Our target is the flavodoxin domain-containing protein from Sellimonas intestinalis.

Its sequence: MKIAIIYATKYGCTKKCVEILKSYLQSDVKVFSAKNSKIDVSQYDTILIGGSVYMGKIQKEITRFCKHNLKQLLKKRVGLFVCCYTPNGINGFFETLFPLELLNHAFYVTCIGGEMNYDKMNFLYRRLFQSLKKIDGFNEGFTEPKILEEEIKALAEKSLK

Our starting minibinder: QSRQEVINILIDFLADFDPDDTEDDFYDFAKNTYKDFKEIAEKNPDVDEFIIEIFEAMVKALE

All the structures and binding effects here are computed, and none is measured.

## Mutant 1: Ala15

With glycine in place of Ala15, the binder is predicted to match the reference, our best design so far, which for now is the starting one. This first-helix alanine only brushes the target's Cys13, Glu115 and Met116. Glycine does much the same, so the methyl group seems dispensable. Without an improvement, though, we keep the reference.

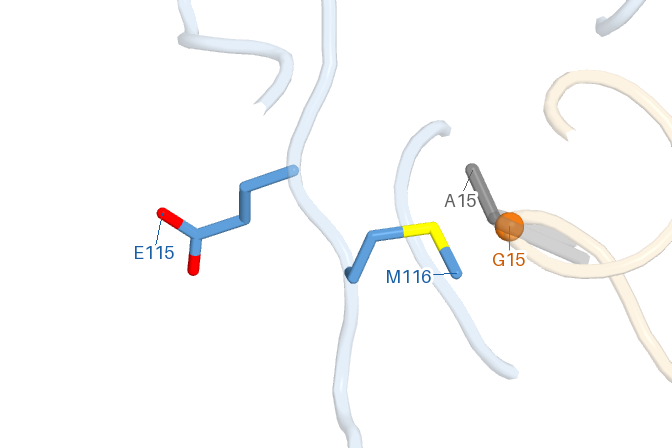
Glycine (orange) in place of binder Ala15 (gray), with target Glu115 and Met116 (blue). The close-ups each come from a single predicted structure, whose polar contacts are dashed; some don't hold up in repeat predictions, and the text doesn't count them.

## Mutant 2: Asp36

The binder bearing lysine in place of Asp36 is predicted to engage the target more tightly than the reference does. Either residue lies against target Met55 from the second helix, but lysine's longer hydrocarbon stem may suit methionine better. Nearby, binder Asn32 gains contact with that methionine and a hydrogen bond to target Tyr54. We carry Lys36 forward.

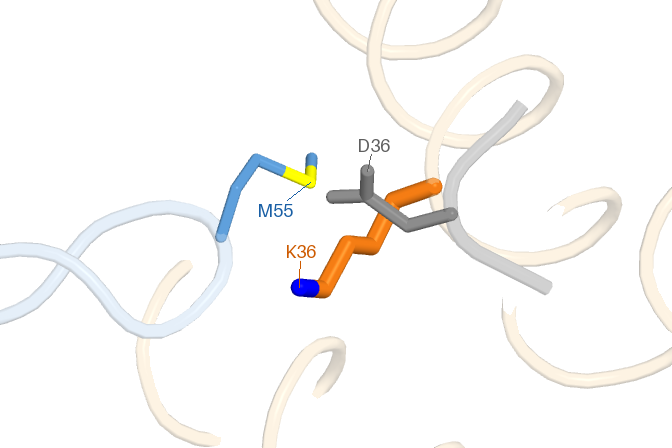
Lysine in place of binder Asp36, beside target Met55.

## Mutant 3: Ile54

Our prediction for phenylalanine in place of Ile54: a large setback. Both side chains meet target Leu132 from the third helix, so the ring finds no new partner. It may be too bulky there, though the contacts alone don't explain so large a loss.

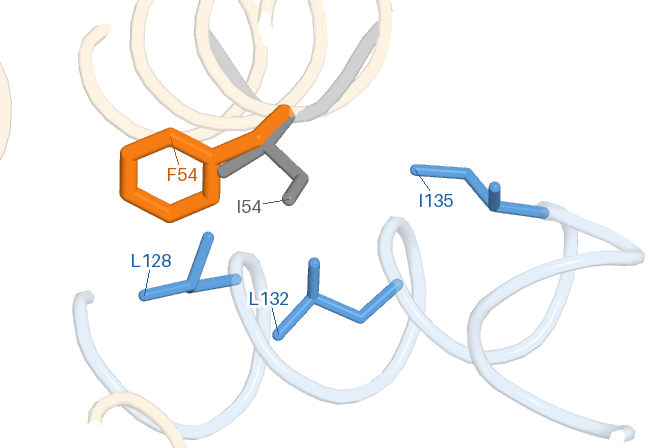
Phenylalanine in place of binder Ile54, with target Leu128, Leu132 and Ile135.

## Mutant 4: Ala57

With phenylalanine in place of Ala57, the binder's computed affinity falls steeply. Alanine rests on target Ser131, while the ring also reaches target Lys134 and Ile135. More contact need not mean a better fit: a rigid ring may shift the binder, whose Asp16 loses its hydrogen bond to the target's Lys10 backbone.

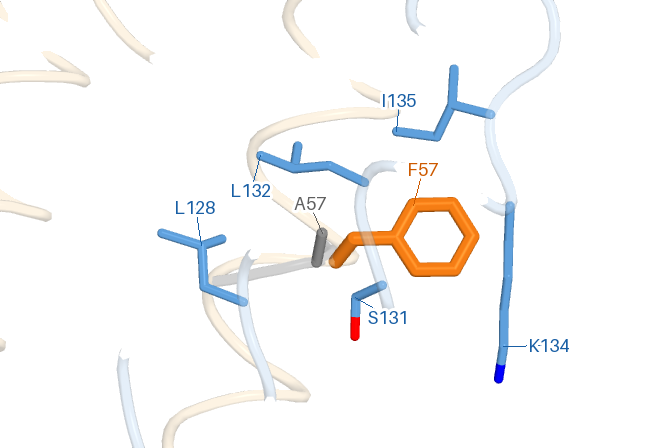
Phenylalanine in place of binder Ala57, with target Ser131, Lys134 and Ile135.

## Mutant 5: Ile11

Proline in place of Ile11 is predicted to impair binding severely. Isoleucine nestles among the target's Tyr85, Phe138, Phe142 and Pro145, whereas the mutant cannot be placed reliably. Proline lacks the backbone hydrogen that a helix needs for bonding, so it probably disrupts the first helix.

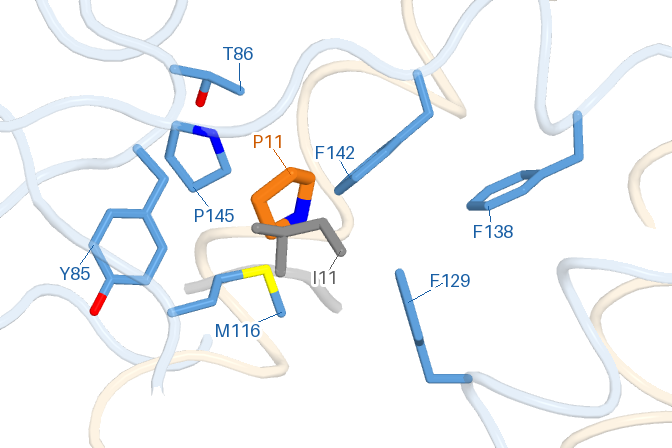
Proline in place of binder Ile11, with target Tyr85, Phe138, Phe142 and Pro145.

## Mutant 6: Ile11

Modelled binding with serine in place of Ile11 holds. Small, polar serine still touches target Tyr85 and Phe142, though it gives up Phe138 and Pro145. That suggests proline's trouble lies in the backbone more than in lost hydrophobic bulk. Ile11 stays.

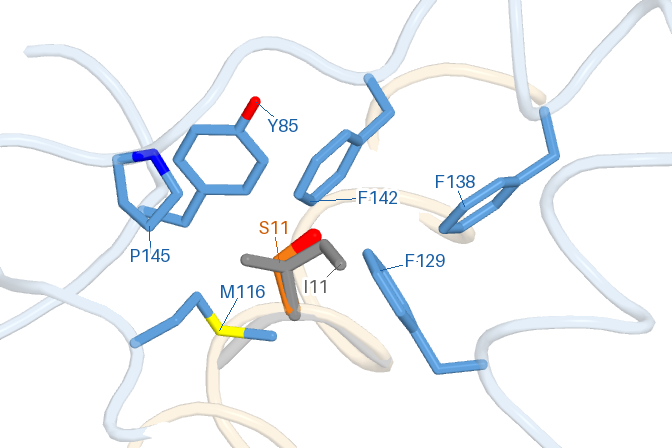
Serine in place of binder Ile11, with target Tyr85 and Phe142.

## Mutant 7: Phe50 and Ala57

With proline in place of Phe50 and aspartate in place of Ala57, the binder is expected to fall far short of the reference. The original residues cover the target's Ile135, Gly137, Phe138 and Ser131, but the mutant has no trustworthy bound structure. Proline may break the third helix, or aspartate may bury a charge; we cannot separate the two.

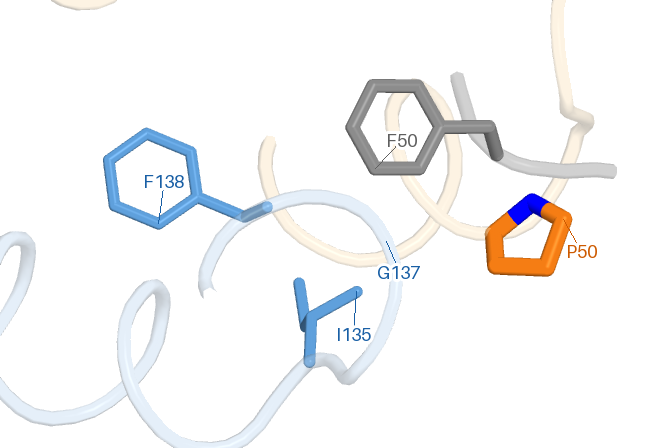
Proline in place of binder Phe50, laid onto the earlier pose, with target Ile135, Gly137 and Phe138.

## Mutant 8: Asp16

The binder bearing tyrosine in place of Asp16 is predicted to hold the target far less tightly than the reference does. At the end of the first helix, aspartate hydrogen-bonds to the target's Thr9, Ser52 and Lys10 backbone. Tyrosine bonds instead to the backbone of target Cys84 and Gly113, apparently a poor trade for a compact carboxylate in a polar site.

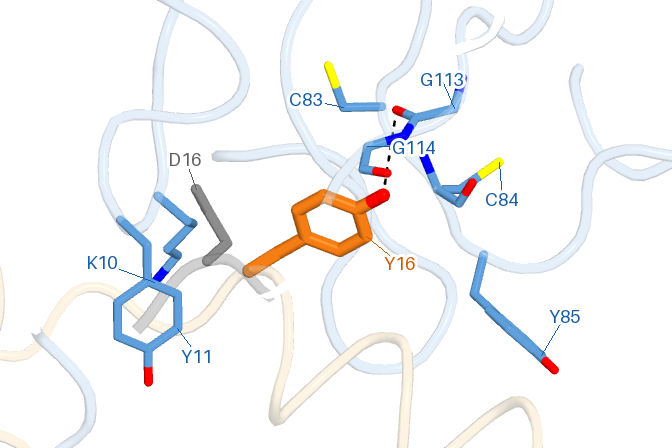
Tyrosine in place of binder Asp16, with target Lys10, Cys84 and Gly113.

## Mutant 9: Phe17 and Glu53

Our prediction for serine in place of Phe17, together with lysine in place of Glu53: an improvement. In the binder's loop, serine keeps target Tyr125 but releases Lys120 and Met121. On the third helix, lysine touches target Ile135 as glutamate does.

Binder Asp16 gains a hydrogen bond to the target's Gly12 backbone, and the backbone of binder Pro19 gains one to target Asn122. Perhaps the loop settles better, but neither edit can claim the credit alone. Both join the reference.

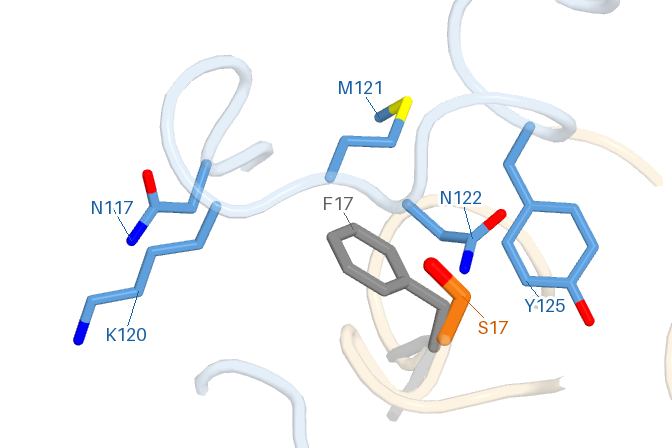
Serine in place of binder Phe17, with target Lys120, Met121 and Tyr125.

## Mutant 10: Asp18

With leucine in place of Asp18, computed affinity falls sharply. Either loop residue touches target Tyr11, but binder Pro19 now loses that tyrosine, and binder Asp16 loses its bond to the target's Lys10 backbone. Aspartate may help hold the loop in shape.

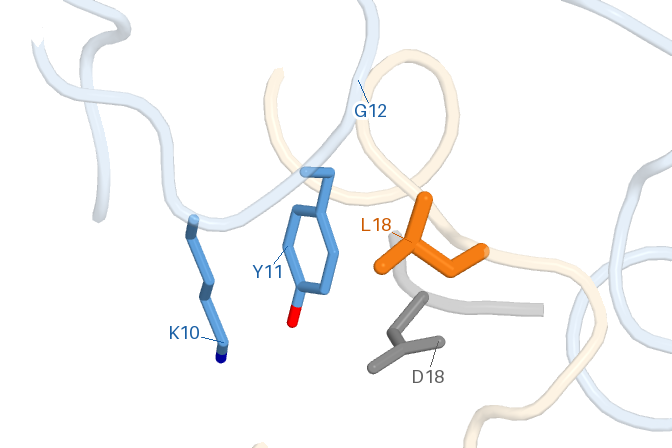
Leucine in place of binder Asp18, with target Lys10, Tyr11 and Gly12.

## Mutant 11: Ser17 and Asp21

Valine in place of Ser17, with leucine in place of Asp21, is predicted to impair binding greatly. Valine adds contact with target Lys120 and Met121. Leucine reaches target Leu124 but gives up aspartate's hydrogen bond to target Tyr125. Binder Asp16 also loses its bonds to target Thr9 and Ser52, so the greasier loop seems to sacrifice valuable polar contacts.

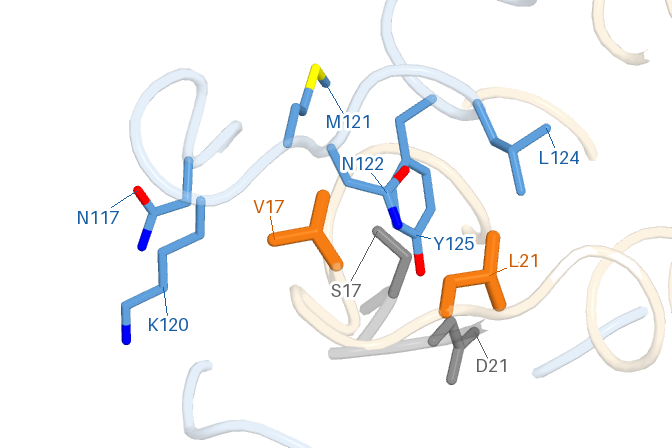
Valine and leucine in place of binder Ser17 and Asp21, with target Lys120, Met121, Leu124 and Tyr125.

## Mutant 12: Ala57

Predicted binding with arginine in place of Ala57 holds. Arginine keeps alanine's contact with target Ser131, adds a hydrogen bond to it and reaches target Ile135. So size alone cannot explain the phenylalanine result; a flexible chain may fit where a ring cannot. Ala57 stays.

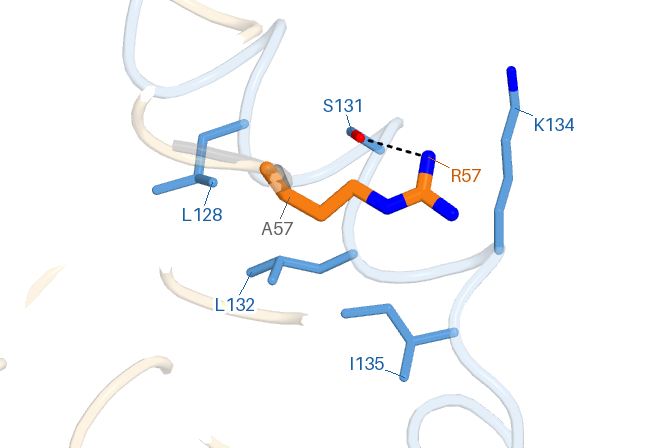
Arginine in place of binder Ala57, with target Ser131 and Ile135.

## Mutant 13: Ile7

With phenylalanine in place of Ile7, the binder is predicted to underperform the reference. Both first-helix residues meet target Phe138 and Gly141, but binder Phe50 now loses the former and binder Gln4 the latter. The ring may crowd out its own neighbours.

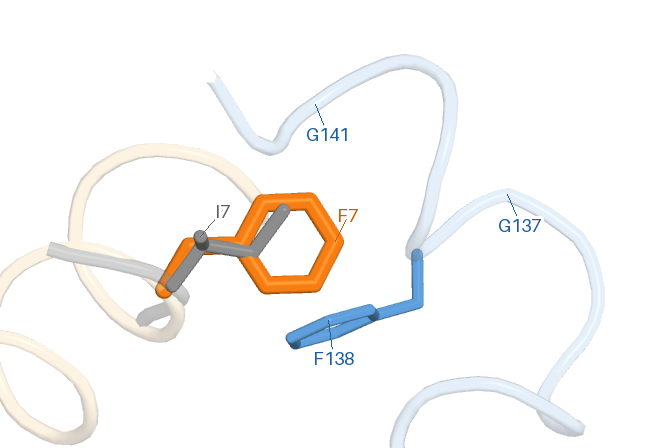
Phenylalanine in place of binder Ile7, with target Phe138 and Gly141.

## Mutant 14: Asp12 and Ser17

The binder bearing phenylalanine in place of Asp12 and glutamate in place of Ser17 is modelled as binding far less tightly than the reference. Phenylalanine reaches target Val53 and Phe93 but forfeits aspartate's hydrogen bond to the target's Tyr85 backbone. Glutamate adds a bond to the target's Asn122 backbone, while binder Asp16 loses its bond to target Thr9. The lost bonds may outweigh the gains, and either edit could be responsible.

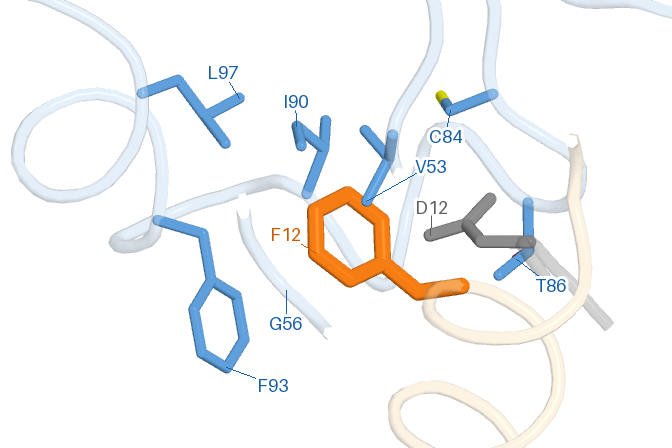
Phenylalanine in place of binder Asp12, with target Val53, Cys84 and Phe93.

## Mutant 15: Lys36 and Ala61

Our prediction for leucine in place of Lys36, with tyrosine in place of Ala61: a setback. Leucine keeps contact with target Met55. Late in the third helix, tyrosine gains a hydrogen bond to target Ser131, but the bond from alanine's backbone to target Arg127 disappears. The ring may displace this helix end, though losing lysine could also matter.

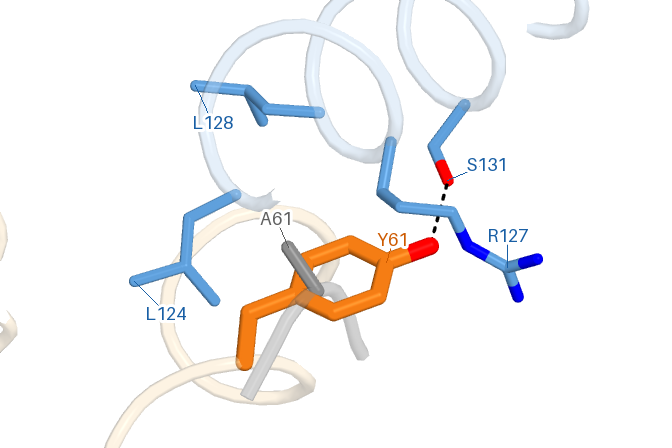
Tyrosine in place of binder Ala61, with target Arg127, Leu128 and Ser131.

## Mutant 16: Phe50

Computed binding with tyrosine in place of Phe50 holds. The ring keeps target Ile135 and lets go of Gly137 and Phe138, while binder Phe29 picks up target Leu128. Those lost contacts seem expendable or compensated for. We keep Phe50.

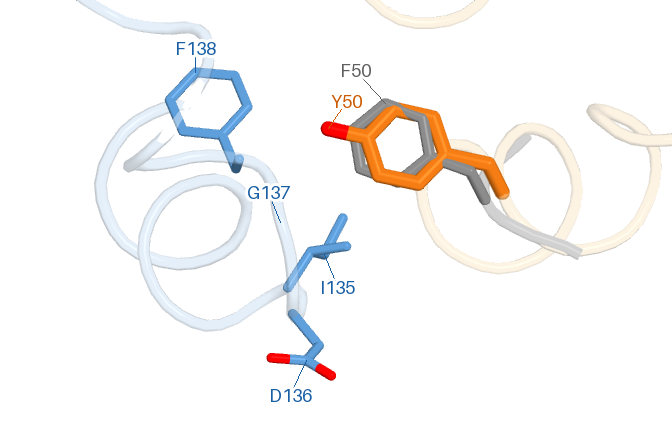
Tyrosine in place of binder Phe50, with target Ile135, Gly137 and Phe138.

## Mutant 17: Phe13 and Thr33

With leucine in place of Phe13 and aspartate in place of Thr33, the binder is predicted to trail far behind the reference. Leucine still meets target Tyr54 and Tyr125, and position 33 still only grazes target Met55, so these contacts explain little. The tyrosines may prefer an aromatic partner, or the new charge may sit poorly near methionine.

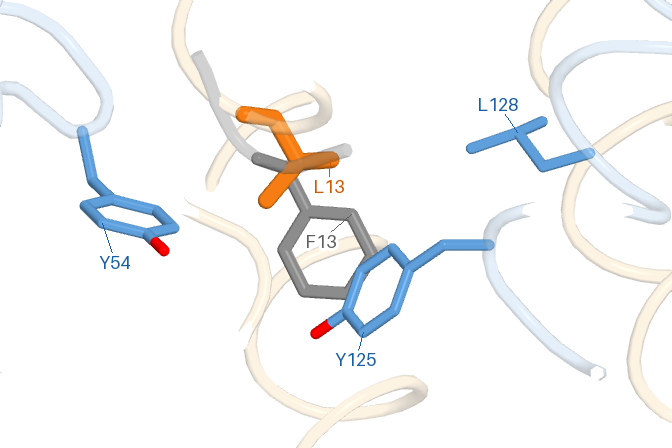
Leucine in place of binder Phe13, with target Tyr54, Tyr125 and Leu128.

## Mutant 18: Asp16

The binder bearing serine in place of Asp16 is expected to bind less tightly than the reference. Aspartate by now hydrogen-bonds to the target's Thr9, Ser52 and backbone from Lys10 through Gly12. Serine merely skims target Tyr11 and Ser52. Taken with the tyrosine result, this suggests the site favors a carboxylate's reach and charge.

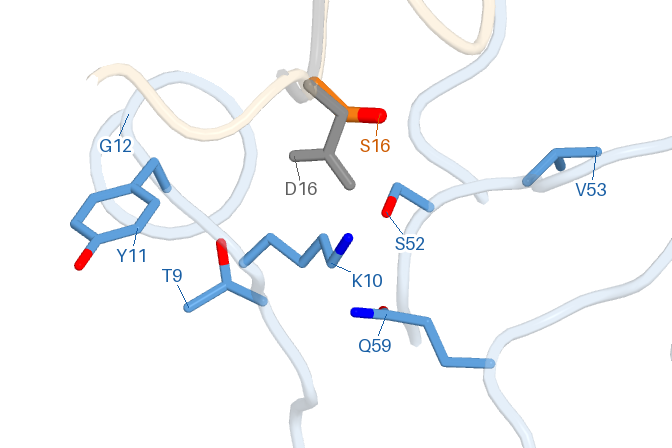
Serine in place of binder Asp16, with target Thr9 through Gly12 and Ser52.

## Mutant 19: Asp18

Our prediction for methionine in place of Asp18: a setback, though milder than with leucine. Contact with target Tyr11 survives at this position, yet binder Asp16 again loses target Lys10, and binder Pro19 loses target Tyr11. Both hydrophobic replacements seem to unsettle the loop in the same way.

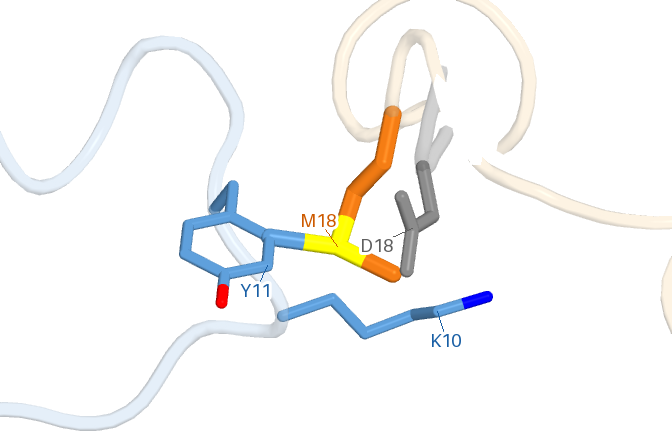
Methionine in place of binder Asp18, with target Lys10 and Tyr11.

## What the predictions favor

Our best design is mutant 9, which carries Ser17, Lys36 and Lys53. It has a confidently modelled interface and is predicted to bind far better than the start.

Its sequence: QSRQEVINILIDFLADSDPDDTEDDFYDFAKNTYKKFKEIAEKNPDVDEFIIKIFEAMVKALE

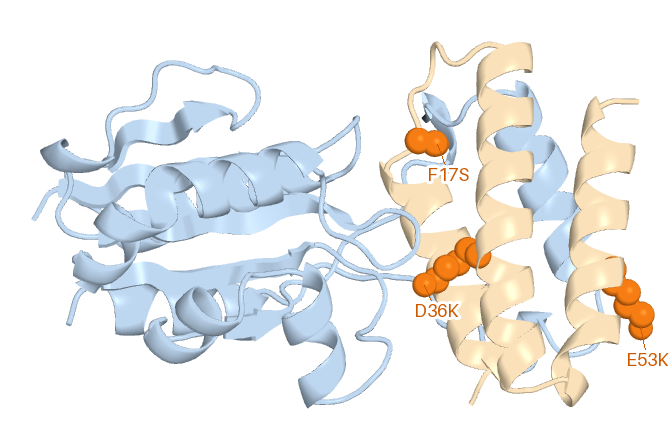
The final complex, with the target pale blue, the binder pale orange and the changed side chains as orange spheres.

So what does this target want? The predictions most clearly favor aspartate at binder position 16, bonded into the target's loop from Thr9 to Gly12, and another at 18, which seems to support it. They also favor keeping the binder's Asp12, Phe13 and Asp21, though that evidence comes from paired edits. Lysine is preferred to aspartate at 36, beside target Met55, and binder Ser17 and Lys53 are favored as a pair.

Against the target's hydrophobic Phe138 and Leu132, the predictions favor isoleucine at binder positions 7 and 54. Elsewhere the binder has some freedom, tolerating serine at 11, glycine at 15, tyrosine at 50 and arginine at 57.

They argue against proline within the binder's helices, phenylalanine at 7, 54 or 57, and hydrophobic replacements for its loop aspartates. Above all, they favor preserving the hydrogen bonds of binder Asp16 over adding bulk for extra contact.